# Reshaping a nanobody against a zinc-ribbon protein

The surface this nanobody covers has two parts: a loop displaying a proline and a phenylalanine, and a set of strands mixing hydrophobic and charged side chains. It belongs to a zinc-ribbon domain-containing protein from Phaeocystidibacter.

Target sequence: MIFFFSIGDRRHNDHGPLDEELCPFCNESHFRVLSLVRYWVTVFFIPILPYRTIWVSRCTYCSGETEIEEGELPHLKSRSDILQKAVDEDWSEEQLEDALNQSRHL

Starting nanobody: QVQLQESGGGLVQPGGSLRLSCAASGRIDSIYAMSWFRQAPGKEREFVATAQWSDGRTFYADSVQGRFTVSRDNAKNTVYLQMNSLKPEDTAVYYCAILAEIEPGVYRYYWGQGTQVTVSS

Co-folded model of the target and the binder:
């Protein structure tokens, strides 16, 4: 049994919501979450060195994850921020559609 | 590493049929699913159909259910989309995608270049 160090410890930080879509793992439509995943070197069960960061889309039902390509990330972050604001401020469908259309011009 | 090439697109009349093919090449160690997506001008890319690699189960978007059939040939690492009873609304660029496990627990989509399907009188 080895307790001195470990590599590949994953830590999740959720950024915000994404749209509902068919999940490739459970094959049902569920909402997705944009999440940051950091990989750590752990010594004596203490994470001390972050060495890898990826972004994933995670199914809210089954927790299945797909890696997000670096080029898509700015678009998905922007979309996630808009969706979160719409929920927080109780926007109408028209307000949400307007905001999403404006973000496409960026 | 993984390269996808779609073929079989074209112009067809409403009610017609087309068969799309997608051949995968390169290092394909752990395919989870092969799928079809489409994107019409001015719209978001949408899911069309998928075939799971291990058991061959298939899943379809409601808009194509009963009209489209996805199938696979594991020996050739190829997925097919048979499109019947085509409608003008099916006009789009069709993309093949592979969902692969690149590391234990880490899955990534690989995309083809797309093939145009136009349904018009």
């Amino acid at each position: 049994m080895i307790f001195f160090f470990s590599i590949g410890d994953r830590r999740h930080n959720d950024h915000g919501p994404l749209d509902e879509e068919l999940c490739p793992f459970c094959n049902e439509s569920h909402f997705r979450v944009l999440s940051l995943v950091r990989y750590w070197v752990t010594v004596f069960f203490i994470p001390i060195l972050p060495y890898r960061t990826i972004w994933v889309s995670r199914c809210t039902y089954c927790s299945g994850e797909t890696e997000i390509e670096e080029g898509e990330l700015p678009h998905l972050k922007s979309r996630s921020d808009i969706l979160q604001k719409a929920v927080d401020e109780d926007w109408s469908e028209e307000q949400l559609e307007d905001a999403l259309n404006q973000s496409r011009h960026l | 590493q993984v390269q996808l090439q779609e073929s079989g697109g074209g112009l067809v009349q409403p009610g017609g049929s087309l068969r799309l093919s997608c051949a995968a090449s390169g290092r394909i160690d752990s395919i989870y699913a092969m799928s079809w997506f489409r994107q019409a001008p001015g719209k978001e890319r949408e899911f069309v159909a998928t075939a799971q690699w291990s058991d061959g189960r298939t899943f379809y978007a409601d808009s194509v259910q009963g009209r489209f059939t996805v199938s696979r040939d594991n020996a050739k690492n190829t997925v097919y989309l048979q499109m019947n009873s085509l409608k003008p609304e099916d006009t789009a660029v069709y993309y093949c995608a592979i969902l692969a496990e690149i590391e234990p627990g880490v899955y990534r989509y690989y995309w083809g270049q797309g093939t145009q399907v136009t349904v018009s009188s």

Every structure and outcome here is computed, not measured, and may be mistaken. Numbering runs sequentially along each chain rather than following an antibody scheme. Each round changes the nanobody's binding loops (CDRs) and is compared with the working design, the best one so far.

## Round 1: Tyr32 to Trp, Val106 to Asn

In CDR1, Tyr32 rests against the target's Phe25. In CDR3, Val106 grazes target residues Tyr39 and Glu67.

Q: Do Trp32 and Asn106 give the target a stronger partner?

A: No, a far weaker one is predicted. No reliable binding pose emerges, so contacts cannot tell us which change is responsible. The starting design stays.

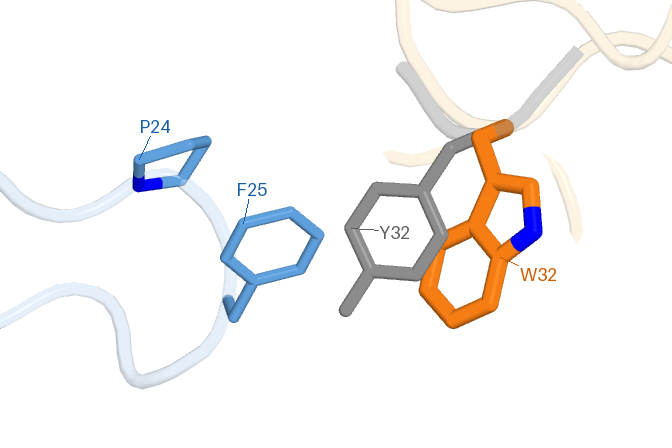
Tyr32 to Trp, overlaid on the earlier pose, with the old side chain gray, the new one orange and target Pro24 and Phe25 blue. Dashes in these pictures mark polar contacts in a single prediction; a bond that most other predictions lack is treated as absent in the text.

## Round 2: Phe59 to Gln, Glu103 to Tyr

Phe59 in CDR2 touches the target's Asn27, while Glu103 in CDR3 forms a salt bridge with target Arg52.

Q: Are Gln59 and Tyr103 harmful or helpful?

A: Helpful, the prediction says, and both are kept. Gln59 hydrogen-bonds to Asn27, and Tyr103 lies against target Tyr39, Arg52 and Ile54. The binder's Pro104 gains a backbone hydrogen bond to Tyr39, and its Tyr109 meets target Pro24. The polar pairing, the broader packing or both could explain the gain.

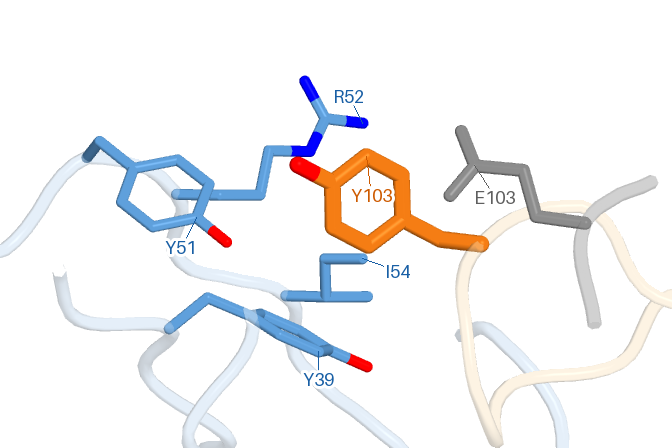
Glu103 to Tyr, with target Tyr39, Tyr51, Arg52 and Ile54.

## Round 3: Ala33 to Asn, Val106 to Ile

Ala33 in CDR1 has no consistent contact. Val106 now sits on the target's Ile54, Val56 and Glu67.

Q: True or false: Asn33 and Ile106 change binding very little.

A: False; predicted binding improves, and both carry forward. Asn33 hydrogen-bonds to the target backbone at Pro24, while the larger Ile106 also reaches target Glu65. The binder's Thr50 picks up target Asn27. Either change may help by reaching surface that its shorter predecessor misses.

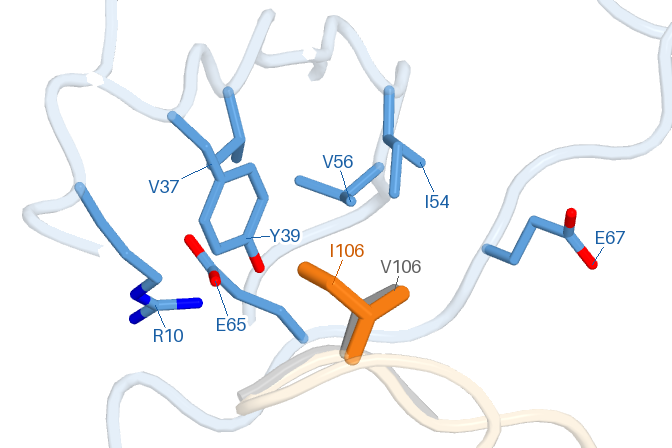
Val106 to Ile, with target residues including Ile54, Val56, Glu65 and Glu67.

## Round 4: Arg108 to Trp

Arg108 in CDR3 makes a salt bridge with the target's Glu67.

Q: Does tryptophan here make a stronger partner than the working design?

A: No, a roughly equivalent one is predicted, so Arg108 stays. The nanobody adopts a different pose, with Trp108 against target Asp14, His15, Gly16, Pro17 and Val33. That shift makes this a poor test of the salt bridge itself.

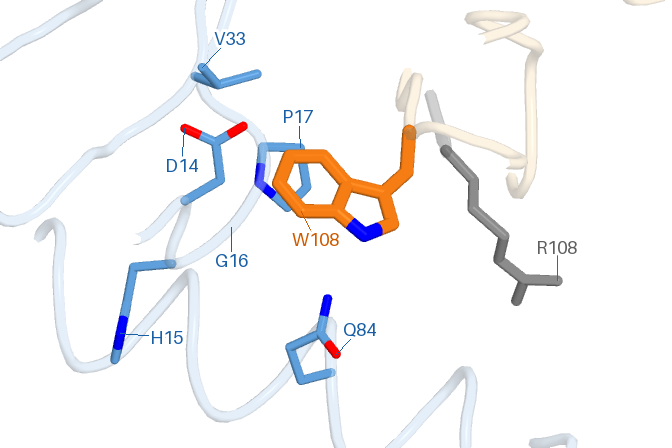
Arg108 to Trp, with the old binder overlaid on the new pose near target Asp14 through Pro17 and Val33.

## Round 5: Tyr32 to Leu

The ring of Tyr32 leans on the target's Phe25.

Q: Is leucine here harmful or helpful?

A: Harmful, as modelled, and Tyr32 remains. Leu32 still touches Phe25, so a lost contact is not the explanation. Perhaps a flat aromatic ring fits the phenylalanine better than a branched side chain does.

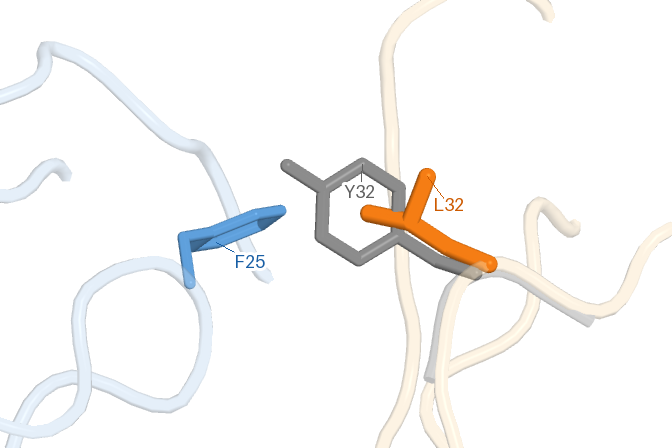
Tyr32 to Leu beside target Phe25.

## Round 6: Ile102 to Val, Tyr107 to His

In CDR3, Ile102 touches target Glu67. Tyr107 contacts target Phe25, and its backbone hydrogen-bonds to those of Glu65 and Glu67.

Q: True or false: Val102 and His107 make little difference.

A: True in the prediction, and neither is adopted. Val102 only brushes Glu67, but His107 preserves the tyrosine's contacts. The pair is probably tolerated because the backbone pairing survives and a ring still faces Phe25.

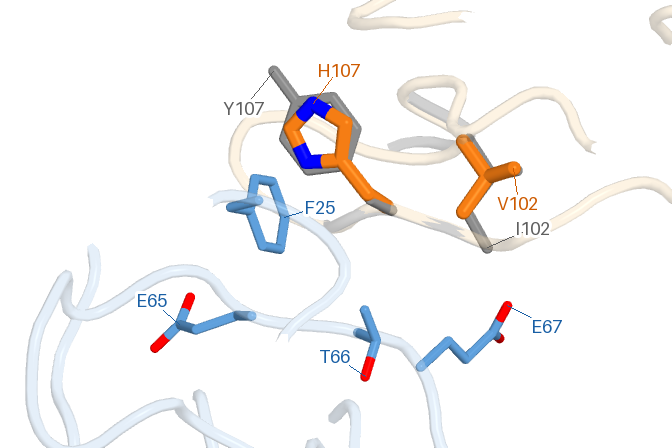
Tyr107 to His and Ile102 to Val, with target Phe25, Glu65, Thr66 and Glu67.

## Round 7: Gly105 to Asn, Arg108 to Lys

Gly105 in CDR3 skims the target's Arg10 and Glu65, and Arg108 pairs with target Glu67.

Q: Do Asn105 and Lys108 make a stronger partner?

A: No, the computed binding is weaker, and both are dropped. Asn105 adds no contact, while Lys108 moves the salt bridge to target Glu69. Losing glycine's backbone freedom may matter, though this round cannot separate the changes.

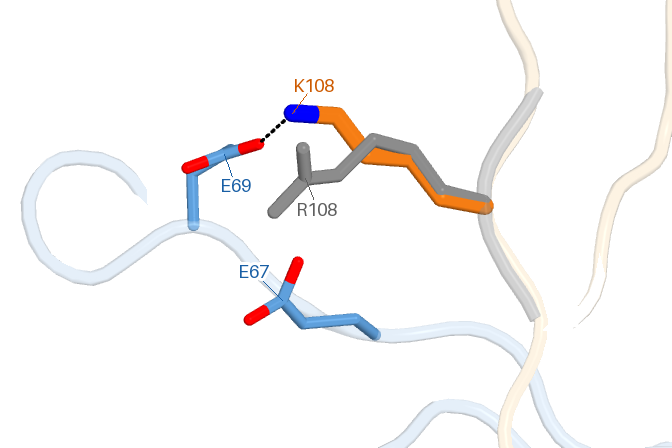
Arg108 to Lys, with target Glu67 and Glu69.

## Round 8: Tyr32 to Trp, Gln52 to Met

Tyr32 sits against the target's Phe25, which Gln52 in CDR2 only just reaches.

Q: Do Trp32 and Met52 hurt or help?

A: They hurt predicted binding and are set aside. Trp32 keeps Phe25 and hydrogen-bonds to the target backbone at Pro24, but Met52 finds no lasting contact. The binder's Phe37 loses target Leu22, and its Phe47 and Thr50 lose target Asn27. Those losses may outweigh the new bond.

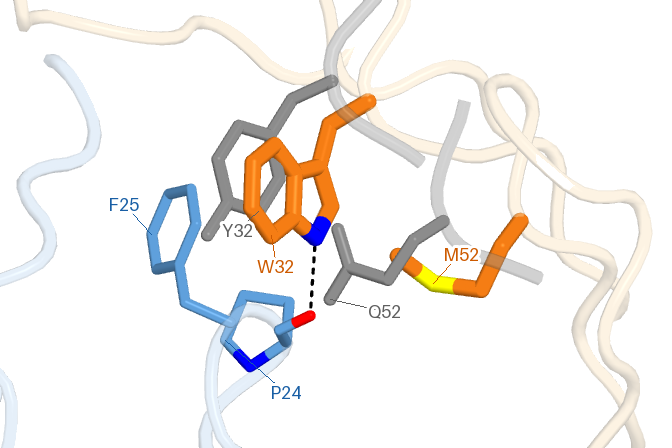
Tyr32 to Trp and Gln52 to Met, with target Pro24 and Phe25.

## Round 9: Tyr103 to Glu, Ile106 to Val

Tyr103 covers target Tyr39, Arg52 and Ile54, while Ile106 covers target Ile54, Val56, Glu65 and Glu67.

Q: True or false: restoring the original Glu103 and Val106 hardly matters.

A: False; modelled binding deteriorates, and the working design stands. Glu103 regains its salt bridge with Arg52, and Val106 holds only Glu67. A charge pair seemingly cannot replace the packing lost across the strands.

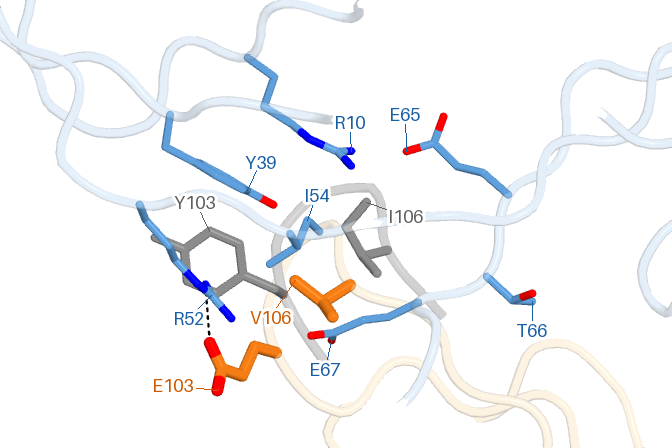
Ile106 to Val and Tyr103 to Glu, with target residues including Tyr39, Arg52, Ile54 and Glu67.

## Round 10: Gly105 to Leu, Arg108 to Val

Gly105 lightly touches target Arg10 and Glu65, and Arg108 bridges to target Glu67.

Q: Does the target get a stronger partner with Leu105 and Val108?

A: No, a much weaker one is expected, and neither is kept. There is no dependable pose to interpret. Two branched hydrophobic residues might distort CDR3, but that is conjecture.

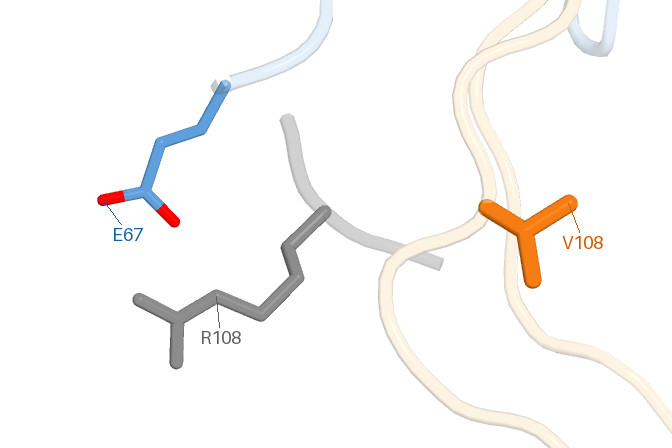
Arg108 to Val, overlaid on the earlier pose beside target Glu67.

## Round 11: Leu99 to His, Pro104 to Tyr

In CDR3, Leu99 nestles against target Pro24 and Phe25, and the backbone of Pro104 hydrogen-bonds to target Tyr39.

Q: Are His99 and Tyr104 harmful or helpful?

A: Very harmful, by prediction, so both are discarded. The model finds no convincing placement. A polar group against the hydrophobic loop, or the loss of proline's rigidity, could be responsible.

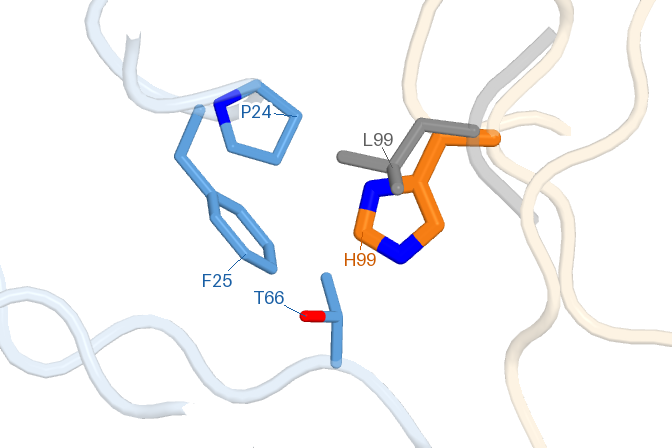
Leu99 to His, overlaid on the earlier pose with target Pro24, Phe25 and Thr66.

## Round 12: Tyr103 to Asp

Tyr103 spans the target's Tyr39, Arg52 and Ile54.

Q: True or false: aspartate here leaves binding much as it is.

A: False; computed binding weakens, and Tyr103 stays. Asp103 makes a hydrogen bond to Tyr39 and a salt bridge with Arg52. Elsewhere the binder gains contacts with target Arg10 and the Phe25 backbone, but loses packing on Leu22 and Asn27. The tyrosine's fit seems worth more than charge pairing, possibly because a carboxylate is costly to strip of water.

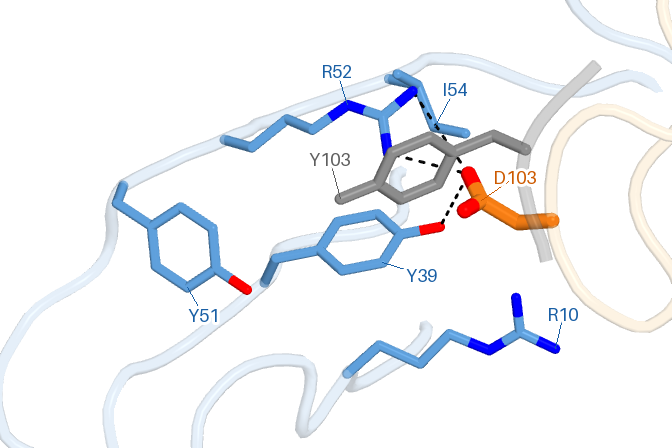
Tyr103 to Asp, with target residues including Tyr39, Arg52 and Ile54.

## Round 13: Tyr109 to Met

Tyr109, late in CDR3, rests on the target's Pro24.

Q: Does methionine here give the target a stronger partner?

A: Yes, a stronger one is predicted, and Met109 joins the working design. It also rests on Pro24, while the binder's Phe47 loses target Leu22. The contacts do not explain the gain, though a flexible side chain may settle more comfortably against proline.

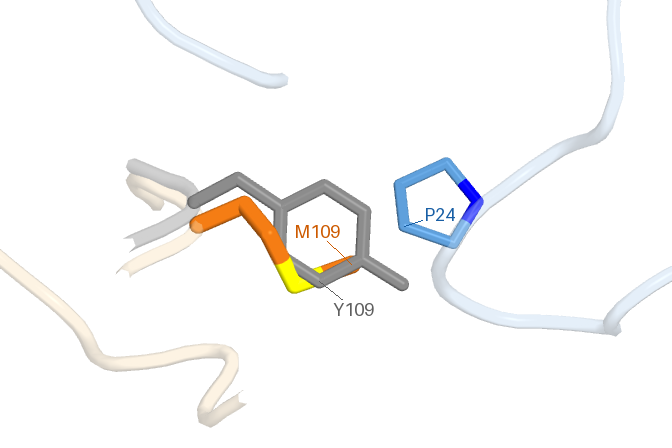
Tyr109 to Met beside target Pro24.

## Round 14: Tyr32 to Trp

Tyr32 still lies against the target's Phe25.

Q: On its own, is Trp32 harmful or helpful?

A: Neither, according to the model, so Tyr32 stays. Trp32 keeps the Phe25 contact and hydrogen-bonds to that residue's backbone. This fits an aromatic preference and casts suspicion on the binder's Asn106 and Met52 in rounds 1 and 8, although the surrounding designs differ.

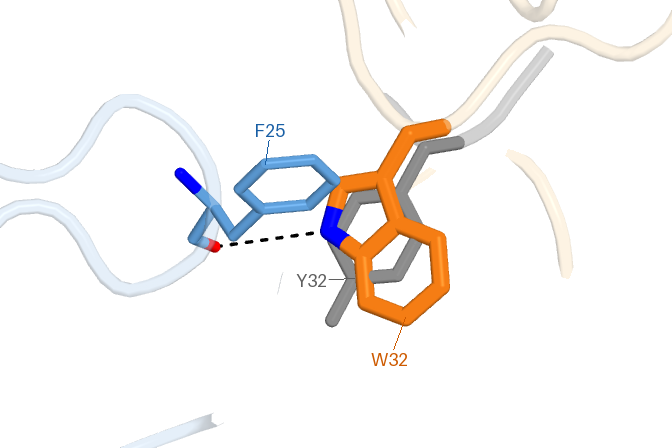
Tyr32 to Trp beside target Phe25.

## Round 15: Tyr103 to Asp, Gly105 to Tyr

Tyr103 contacts target Tyr39, Arg52 and Ile54, while Gly105 grazes target Arg10 and Glu65.

Q: True or false: Asp103 with Tyr105 has little effect.

A: False; predicted binding declines, and both are dropped. Asp103 pairs with Arg52, and Tyr105 leans on Arg10. The binder's Ile106 trades target Glu65 for Val37 and Tyr39, and its Gln59 loses a hydrogen bond to the target's Cys26 backbone. The new packing apparently cannot offset the losses.

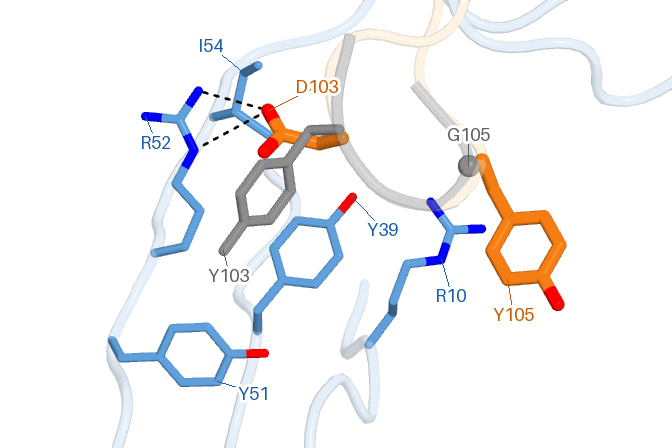
Tyr103 to Asp and Gly105 to Tyr, with target residues including Arg10, Tyr39 and Arg52.

## Round 16: Arg108 to Lys

Arg108 holds its salt bridge with the target's Glu67.

Q: Does lysine alone make a stronger partner?

A: No, a comparable one in the prediction, and Arg108 remains. Lys108 only brushes target Glu67 and Glu69, suggesting that the bridge is dispensable. The binder's Asn105 becomes the likelier problem in round 7.

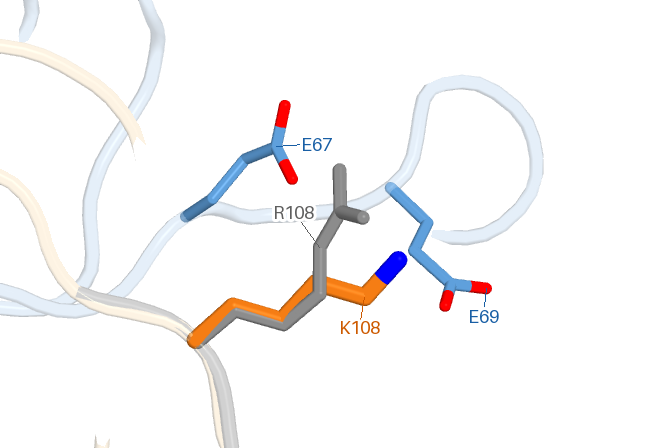
Arg108 to Lys near target Glu67 and Glu69.

## Round 17: Leu99 to Gly

Leu99 presses against the target's Pro24 and Phe25.

Q: Is trimming it to glycine harmful or helpful?

A: Severely harmful, as computed, so Leu99 stays. No trustworthy pose remains. Glycine probably removes central hydrophobic packing and may loosen CDR3, which also fits the loss seen with His99 in round 11.

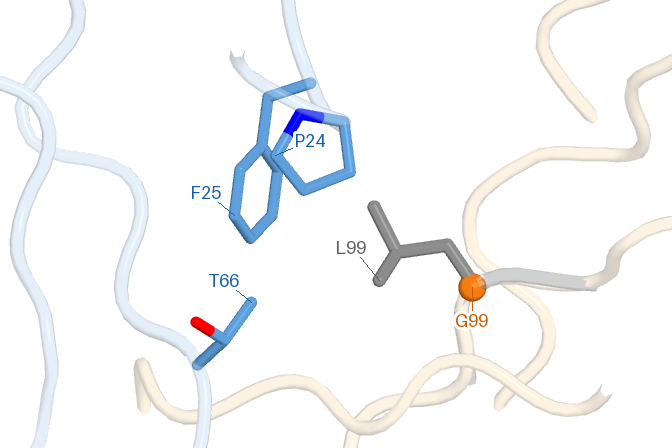
Leu99 to Gly, overlaid on the earlier pose with target Pro24, Phe25 and Thr66.

## Round 18: Asn33 to Thr, Tyr103 to Trp

Asn33 hydrogen-bonds to the target's Pro24 backbone, and Tyr103 lies across target Tyr39, Arg52 and Ile54.

Q: True or false: Thr33 and Trp103 scarcely alter binding.

A: False; predicted binding falls sharply, and neither is kept. Thr33 loses the hydrogen bond, while Trp103 touches the same residues as tyrosine. The missing bond is one plausible cause, and the bulkier ring may also fit less well.

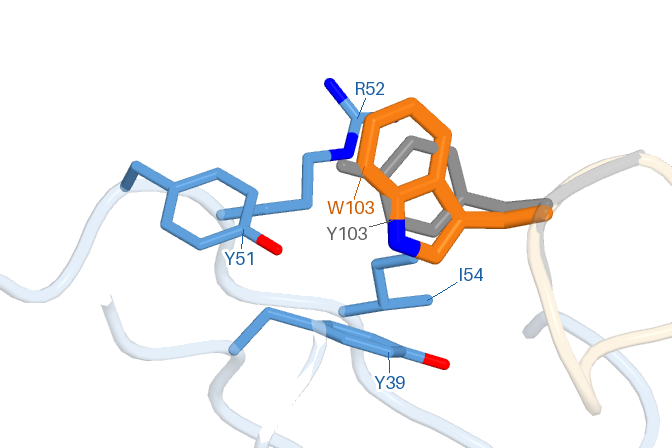
Tyr103 to Trp, with target Tyr39, Tyr51, Arg52 and Ile54.

## Round 19: Asn33 to Thr, Tyr107 to His

Asn33 bonds to the target backbone at Pro24. Tyr107 touches target Phe25 and pairs with the backbone of Glu65 and Glu67.

Q: Do Thr33 and His107 make a stronger partner?

A: No, a weaker one is predicted, and the working design stands. His107 keeps the tyrosine's contacts, while Thr33 again has no stable contact. Since His107 is tolerated in round 6, losing Asn33 is the likelier cause.

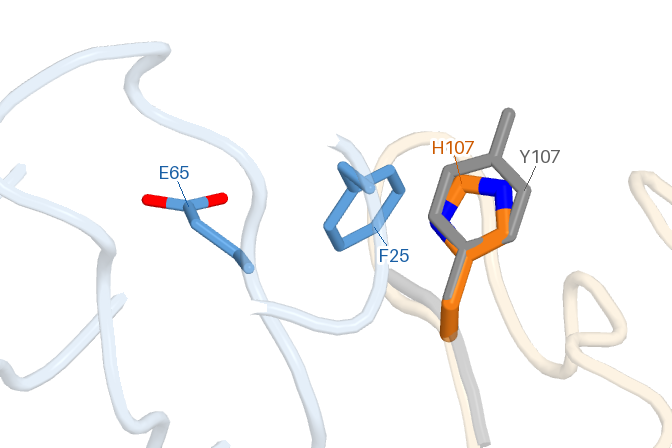
Tyr107 to His, with target Phe25 and Glu65.

## What this target wants from a binder

The best design comes from round 13 and is predicted to bind far better than the start. It carries Ala33 to Asn, Phe59 to Gln, Glu103 to Tyr, Val106 to Ile and Tyr109 to Met.

Final nanobody: QVQLQESGGGLVQPGGSLRLSCAASGRIDSIYNMSWFRQAPGKEREFVATAQWSDGRTQYADSVQGRFTVSRDNAKNTVYLQMNSLKPEDTAVYYCAILAEIYPGIYRMYWGQGTQVTVSS

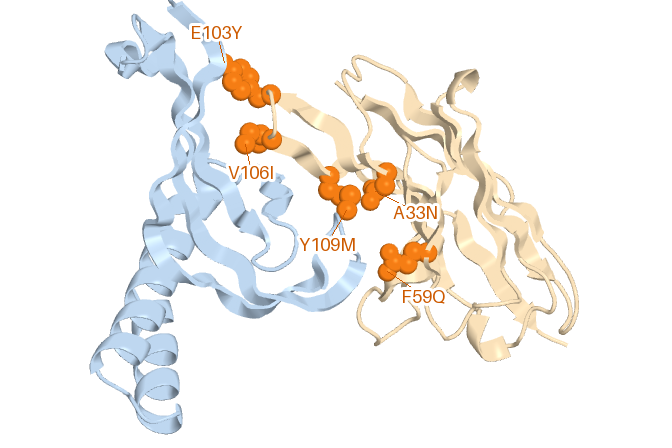
The final complex, with the target pale blue, the binder pale orange and side chains that differ from the start as orange spheres.

Around the target's Pro24 and Phe25, the predictions favor a binder with hydrophobic Leu99, an aromatic ring at 32, flexible Met109, and Asn33 to hydrogen-bond to the backbone. Nearby, the binder's Gln59 bonds to the backbone of target Cys26, while framework residues Phe37 and Phe47 cover target Leu22 and Asn27.

On the strands, they favor Tyr103 across target Tyr39, Arg52 and Ile54, and Ile106 over target Ile54, Val56, Glu65 and Glu67. Binder position 107 supplies backbone pairing with either tyrosine or histidine, and the salt bridge from 108 looks optional. Support for Asn33, Gln59 and Ile106 comes only from paired changes.

The predictions argue against removing the binder's Leu99 side chain, replacing the ring at 32 with leucine, or putting an acid at 103 despite the neighboring target arginine. Less directly, they also discourage threonine at 33 and larger residues in place of Gly105.